Student: The target is a DUF4225 domain-containing protein from Pseudomonas viridiflava: MIETAQRSFVDQSLEIGKKSVGILAGTLQVTSGVAVCYGSAGTLCLVFGVPLMAHGANNIYENGRNLIEDRSDTQGPTRKAYHALSKLAGGTEFHGNMAYGTVDLGLSLYGMGRLV

The starting design is a 93-residue minibinder: SAAGEFIILSKYNVIKLEMMLDMLKEYVKNGSDPESLEAMIGPFEKIYSAVDKLSDLMIKKTKSKKDKKEIKKLQKEMLKLAKEIISILKNNL

The two are predicted to dock like this:
């Protein structure tokens, strides 16, 4: 009984930590996107800046709502756009989620590169 | 700080990679075209390994010229792998 309660506390703490990291990472993505667009016009802003802001805002929304409501399934507007594009191309929500996650990873890596 | 921000993004990337790998493995297990989607697992695992290496380099208090060069190399490789994954997704639609 004590071990079960301790495991539940650890699991809840880990989920809170993951959601918190998601909010912080989303904030960094938004600020990076703003910086890219402010510091350069044209291609860099459209290719990296705007997607960074869209993904960052979406990550803040999804992780923030998940944290506040103790859930794991919030889908924000940017993710839903990926779902719609996936379905138009003949795919499913799974393909949309993989595309969202892969692009999000690429944007995060770009943002990390700006810190070096 | 830049090091603190890098660490946050690194932790986020690991969390995201683990979730995506879990989703992909489950889909391949239950999916109708497992061979094409299974091809994405390798690139994801390589990105996971590269994030580990990057984290180790970024924690160092003093970074040599060689360290900075390796950081850029790993970033380029991870972006290349992400592009490969997107290409696989496109080809499966």
């Amino acid at each position: 009984m004590i071990e079960t309660a301790q495991r539940s506390f650890v699991d809840q703490s880990l989920e809170i930590g993951k959601k918190s990291v998601g909010i912080l990472a989303g904030t960094l993505q938004v600020t990076s996107g703003v910086a890219v667009c402010y510091g350069s016009a044209g291609t860099l802003c459209l290719v990296f800046g705007v997607p960074l802001m869209a993904h960052g805002a979406n990550n803040i929304y999804e992780n923030g709502r998940n944290l506040i409501e103790d859930r794991s399934d919030t889908q924000g507007p940017t993710r839903k756009a990926y779902h719609a594009l996936s379905k138009l191309a003949g795919g499913t929500e799974f393909h949309g989620n993989m595309a969202y996650g892969t692009v999000d990873l690429g944007l995060s890596l770009y943002g990390m590169g700006r810190l070096v | 700080s830049a090091a603190g921000e890098f660490i946050i993004l690194s932790k986020y990337n690991v969390i995201k990679l683990e979730m995506m790998l879990d989703m992909l493995k489950e889909y391949v297990k239950n999916g109708s075209d497992p061979e094409s989607l299974e091809a994405m697992i390798g690139p994801f695992e390589k990105i996971y390994s590269a994030v580990d290496k990057l984290s180790d380099l970024m924690i160092k208090k003093t970074k040599s010229k060689k360290d900075k060069k390796e950081i850029k190399k790993l970033q380029k490789e991870m972006l290349k792998l992400a592009k490969e994954i997107i290409s696989i997704l496109k080809n499966n639609l």

Where do they meet?

Tutor: On a helical, largely hydrophobic surface. The binder's first helix runs across target Ala25, Leu28, Met112, Leu105 and Met98, meeting polar Asp104 and Ser108 along the way. Its other two helices add mostly nonpolar contacts. All structures and outcomes here are computed, and none is confirmed by experiment.

Student: What happens with valine in place of Ile8, a first-helix residue resting on target Leu24, Ala25 and Leu28?

Tutor: Computed binding is essentially unchanged, so the starting design stays. Valine reaches the same residues, suggesting that isoleucine's extra carbon adds little.

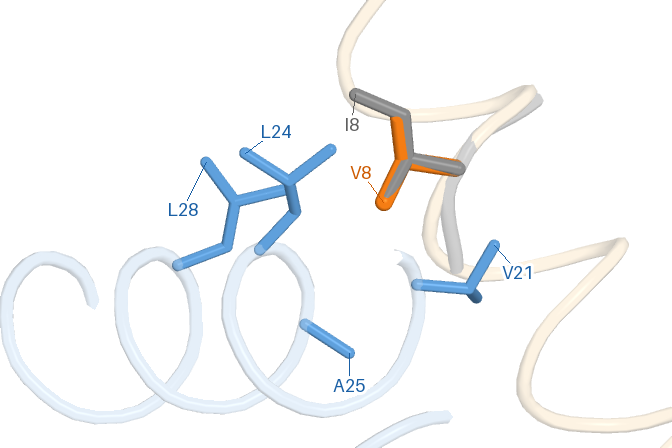
Valine (orange) in place of binder Ile8 (gray), with target Val21, Leu24, Ala25 and Leu28 in blue. Here and below, any dashes link polar atoms that lie close in one sampled model; a bond that most other predictions lack is treated as absent in the text.

Student: Binder Asn13 touches target Leu105 and hydrogen-bonds to Ser108, while binder Leu24 touches target Met98. What about arginine in place of each?

Tutor: Predicted affinity decreases sharply, and the variant is dropped. It cannot be placed reliably on the target, so its contacts are unknown. Long, charged side chains may fit poorly against this nonpolar surface, but either mutation could be responsible.

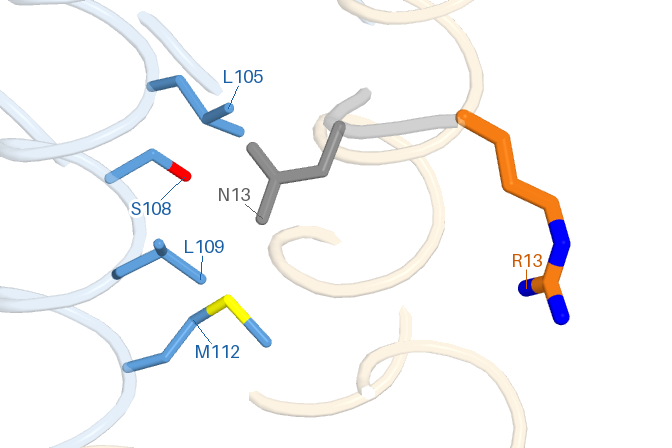
Arginine in place of Asn13, overlaid on the earlier design's pose, with target Leu105, Ser108, Leu109 and Met112.

Student: And serine in place of Tyr27, which meets target Phe94 late in the first helix?

Tutor: That comes out behind in the prediction, so tyrosine stays. Serine still touches Phe94, and binder Met23 now joins it, but they probably cannot replace a broad aromatic ring.

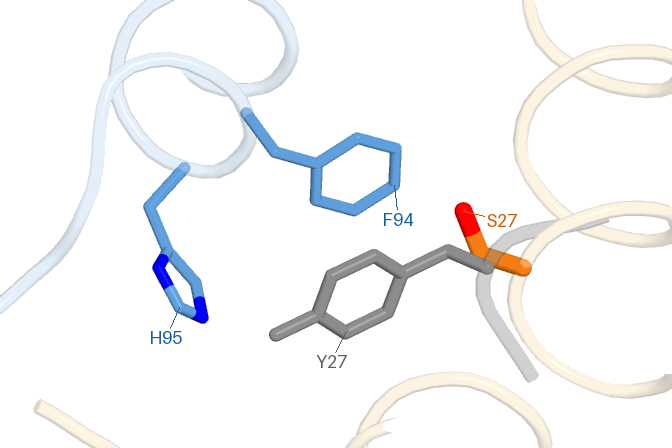
Serine in place of Tyr27, near target Phe94 and His95.

Student: Take glutamine in place of Phe44 in the second helix, with methionine in place of Ile86 in the third. The originals contact target Met98 and Thr102, respectively.

Tutor: Computed binding goes down, and neither is kept. Gln44 only grazes target Met98, and binder Leu24 loses its contact there, while Met86 spreads over target Ala99, Thr102 and Val103. Looser packing around Met98 or an awkward fit for the new methionine could explain it.

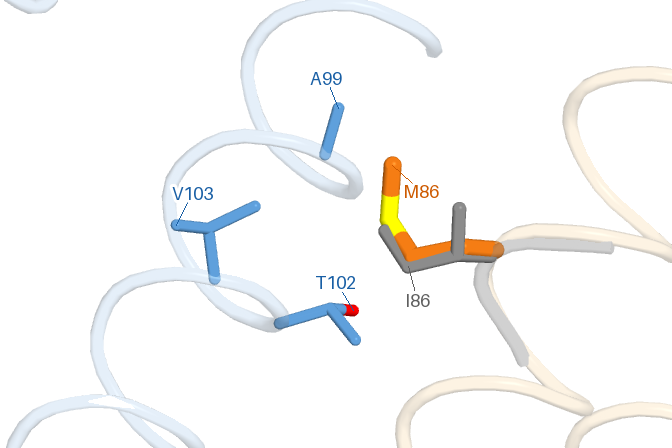
Methionine in place of Ile86, with target Ala99, Thr102 and Val103.

Student: What about histidine in place of Tyr12, plus isoleucine in place of Ala82? The tyrosine lies against target Gly22, Ala25 and Asp104, hydrogen-bonding to Asn59 and Asp104. The third-helix alanine scarcely reaches target Thr102.

Tutor: This variant is predicted to bind much more tightly and becomes the best design so far. His12 keeps only the Ala25 contact and the Asp104 hydrogen bond. Ile82 meets target Leu105, and binder Ile71 leaves target Val116. The smaller ring may sit more comfortably beside Asp104, or isoleucine may add useful packing; this pair alone cannot tell us which.

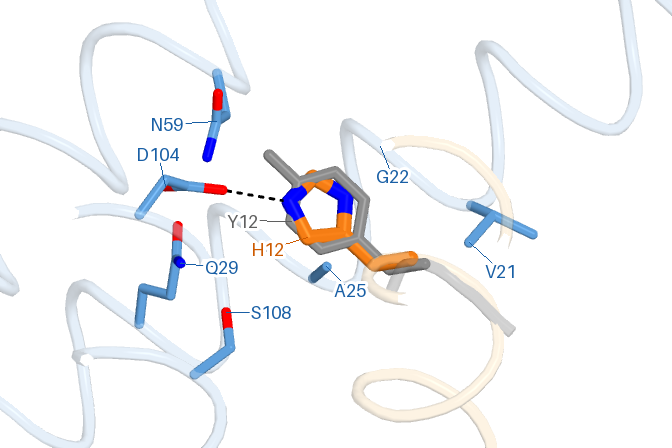
Histidine in place of Tyr12, with target residues including Gly22, Ala25, Asn59 and Asp104.

Student: Binder Leu9 sits against target Ala25, Leu28 and Met112, and binder Lys11 brushes target Val21. How does tyrosine in place of Leu9 fare with proline in place of Lys11?

Tutor: It is far inferior by the score, and both are discarded. Tyr9 contacts target Leu28, Ser108 and Met112, Pro11 contacts Val21, and binder Ile82 gains target Gly106. However, binder Phe6 loses target Val116, and binder Asn13 loses its bond to Ser108. Proline lacks the backbone hydrogen a helix needs, so it may distort this one, and tyrosine may crowd the interface.

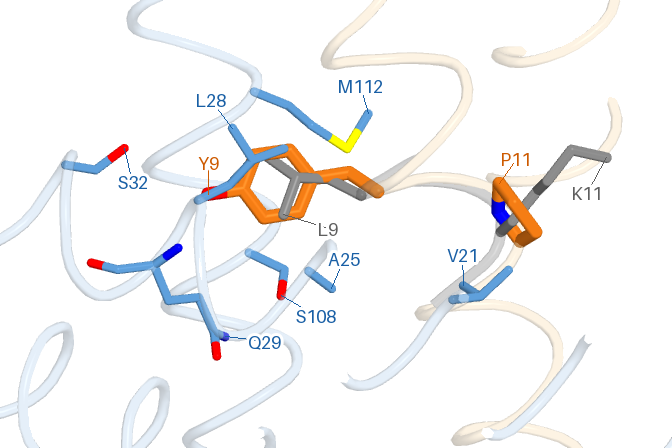
Tyrosine in place of Leu9 and proline in place of Lys11, with target residues including Val21, Leu28, Ser108 and Met112.

Student: Consider lysine in place of Glu35, which has no lasting target contact, and glutamine in place of Met78, which touches target Leu109 from the third helix.

Tutor: Predicted affinity increases, and both carry forward. Lys35 makes no stable contact either, and Gln78 still touches Leu109. Hydrogen bonds appear from binder Asn13 to the target's Leu105 backbone, and from the binder's Asn92 backbone to target His95. Binder Met20 and Phe44 lose target Thr102 and Met98, respectively. A small repositioning may explain the gain, though neither mutation can be credited alone.

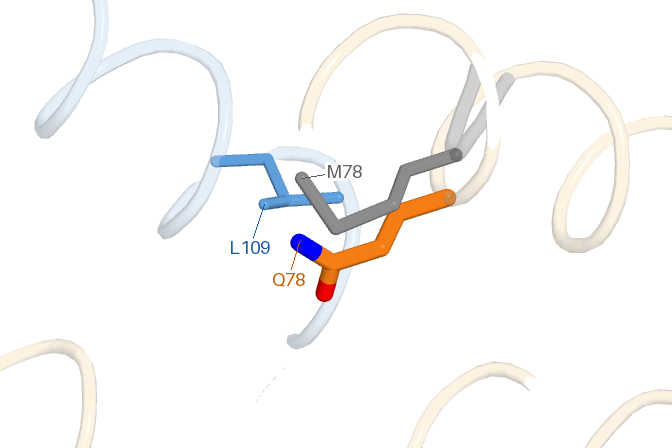
Glutamine in place of Met78, beside target Leu109.

Student: What of glycine in place of Ser10, which skims target Met112, and isoleucine in place of Met23, now against target Met98?

Tutor: The prediction hardly moves, so neither is adopted. Gly10 remains marginal, Ile23 contacts target Phe94 instead, and binder Glu5 loses target Leu115. One nonpolar contact may simply substitute for another.

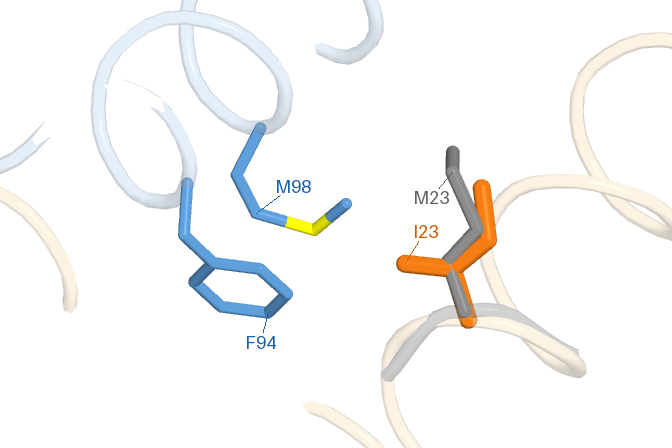
Isoleucine in place of Met23, with target Phe94 and Met98.

Student: Binder Leu57, in the second helix, has no consistent target partner. What does glutamate in its place do?

Tutor: Computed binding goes up, making this the best design so far. Glu57 lies against target Val116. Binder Glu18 gains a salt bridge to target Lys18, while binder Lys11 and Met20 pick up target Val21 and Thr102. Binder Leu9 and Leu24 lose target Gly111 and Phe94, and Asn13's bond to the target backbone goes. These scattered changes suggest that the binder settles differently, so the benefit may be indirect.

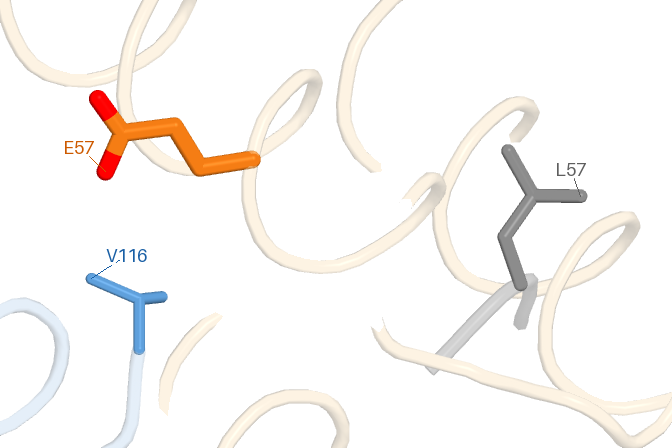
Glutamate in place of Leu57 near target Val116, with the old binder overlaid on the new pose.

Student: Suppose alanine returns in place of Ile82, which by now has no persistent target contact.

Tutor: Predicted affinity holds level, and Ile82 stays. Alanine has no regular partner either. This points to His12 as the source of the earlier large gain, although the surrounding design has since changed.

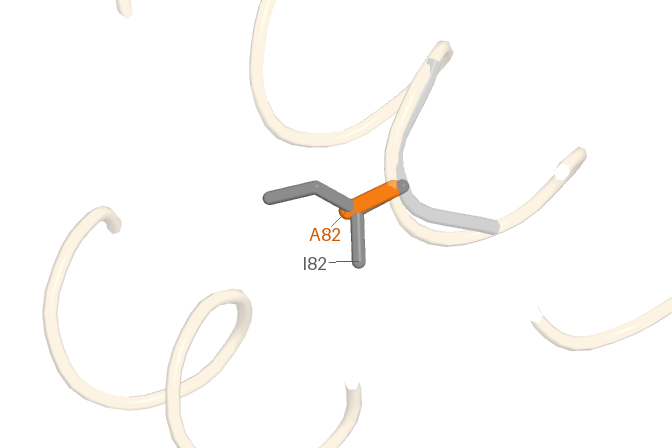
Alanine in place of Ile82, with no target residue near enough to show.

Student: And methionine in place of both Leu17 and Phe44, which currently touch target Leu105 and Met98, respectively?

Tutor: The variant is comparable by the score and is set aside. Met17 keeps the Leu105 contact, while Met44 just brushes target Thr102. Position 17 seems to accept another flexible hydrophobic side chain, and the ring at 44 looks dispensable.

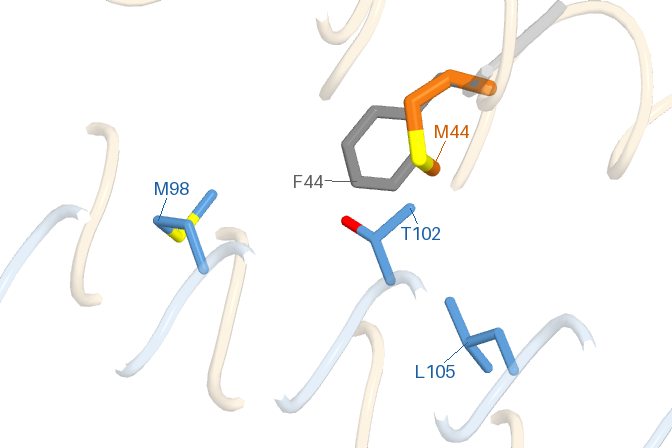
Methionine in place of Phe44, with target Met98, Thr102 and Leu105.

Student: How about alanine in place of Leu9, still on target Ala25, Leu28 and Met112, with isoleucine in place of Val51, on target Leu109?

Tutor: Computed binding stays about the same, and neither is kept. Ala9 retains only Met112, and Ile51 holds Leu109. Binder Phe6 gains target Leu115, while binder Lys61 loses its packing against target Val116. Position 9 apparently tolerates shrinking, unless the larger residue at 51 compensates.

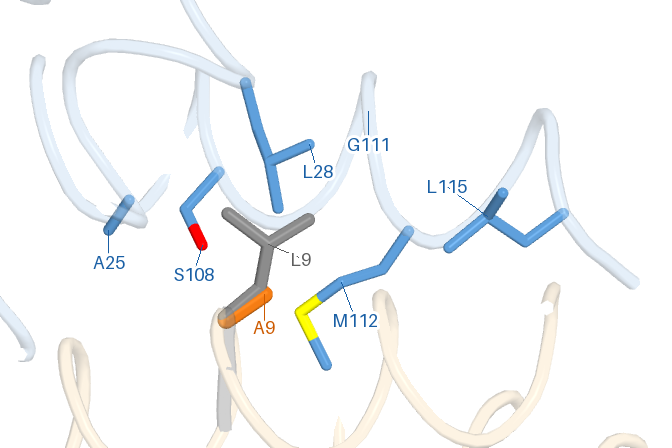
Alanine in place of Leu9, with target residues including Ala25, Leu28 and Met112.

Student: Binder Glu18 pairs with target Lys18, and binder Leu24 hardly reaches target Phe94. What follows from serine in place of Glu18 and asparagine in place of Leu24?

Tutor: They roughly tie with the best design so far in the prediction, so it stands. The salt bridge disappears, and Asn24 contacts target Phe94 and Met98. Binder Met23 loses Phe94, and binder Tyr27 loses its packing and hydrogen bond with target His95. Those interactions may be modest, or offset by the asparagine's.

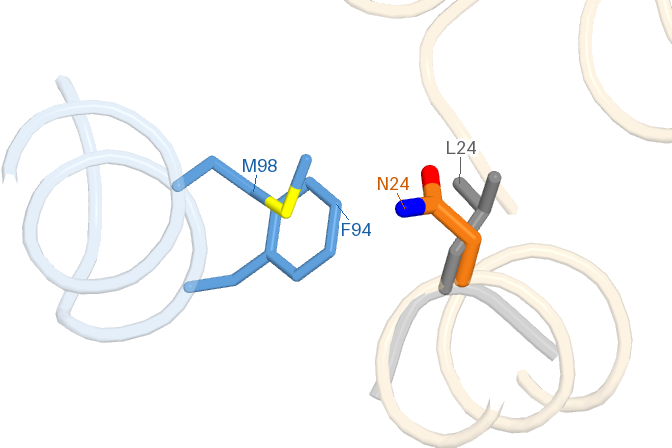
Asparagine in place of binder Leu24, with target Phe94 and Met98.

Student: What about leucine in place of Phe6, which covers target Met112 and Val116, and valine in place of Ile47, which spans target Leu105 and Leu109?

Tutor: There is no clear change in predicted affinity, and the originals remain. Leu6 keeps only Met112, and Val47 only Leu109. The surrounding hydrophobic contacts are probably extensive enough to absorb some trimming.

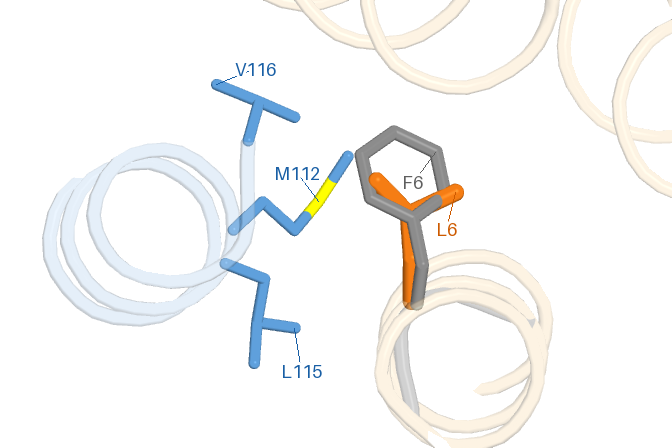
Leucine in place of Phe6, with target Met112, Leu115 and Val116.

Student: Take glutamate in place of Asn13 and methionine in place of Leu54. The asparagine touches target Leu105 and bonds to Ser108; the leucine meets target Leu109, Met112 and Gly113.

Tutor: The prediction is about even, so neither carries forward. Glu13 lies against target Leu105, Ser108 and Met112 without the hydrogen bond, Met54 keeps leucine's partners, and binder Lys61 slips off target Val116. The Ser108 bond appears replaceable, perhaps by packing.

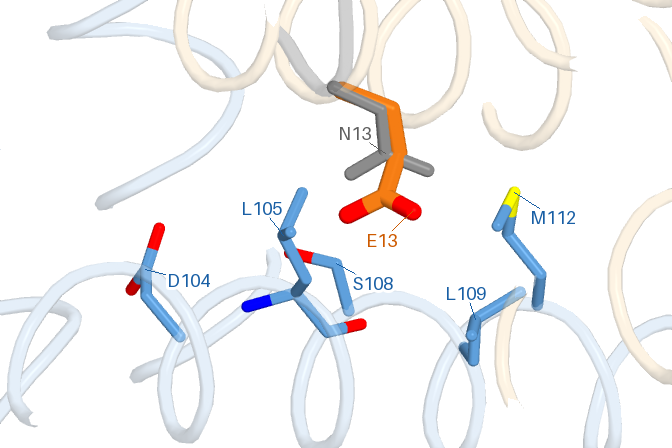
Glutamate in place of Asn13, with target residues including Leu105, Ser108 and Met112.

Student: And lysine in place of Phe44, the ring against target Met98?

Tutor: Computed binding is much the same, and phenylalanine stays. Lys44 hydrogen-bonds to target Thr102, and binder Lys16 gains a bond to target Asn59. Polar contacts may make up for the ring, so polarity at 44 is a doubtful explanation for the earlier setback involving glutamine.

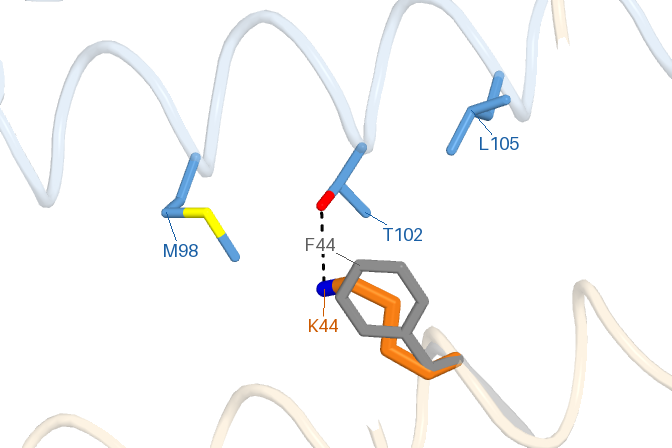
Lysine in place of Phe44, with target Met98, Thr102 and Leu105.

Student: Which design is best overall?

Tutor: The one with histidine in place of Tyr12, lysine in place of Glu35, glutamate in place of Leu57, glutamine in place of Met78 and isoleucine in place of Ala82. It is predicted to bind far more tightly than the start, with a confidently modelled interface: SAAGEFIILSKHNVIKLEMMLDMLKEYVKNGSDPKSLEAMIGPFEKIYSAVDKLSDEMIKKTKSKKDKKEIKKLQKEQLKLIKEIISILKNNL

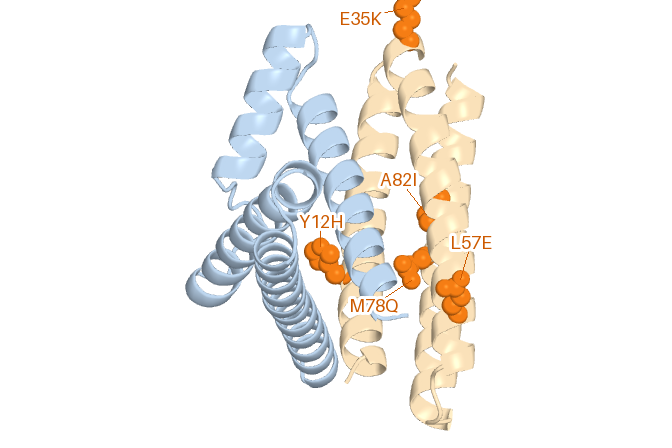
The final complex, with the target pale blue, the binder pale orange and side chains that differ from the start as orange spheres.

Student: So what does this target want from a binder?

Tutor: The predictions favor broad hydrophobic coverage around a polar center. Binder His12 and Lys16 offer target Asp104 a hydrogen bond and a positive charge, though Lys16 is never varied. Nonpolar side chains at binder positions 6, 8, 9, 17 and 20 cover target Leu28, Met112, Leu105 and Met98, while 47, 51 and 54 surround target Leu109. Several of these accept a change in size.

At the edges, the predictions prefer tyrosine to serine at binder position 27, beside target Phe94, and glutamate to leucine at 57, beside target Val116. Binder Lys35 and Gln78 help as a pair, and position 44 looks permissive.

They disfavor arginines at 13 and 24, tyrosine at 9 with proline at 11, and, less severely, glutamine at 44 with methionine at 86. Each of those warnings applies to the pair, since no variant separates its members.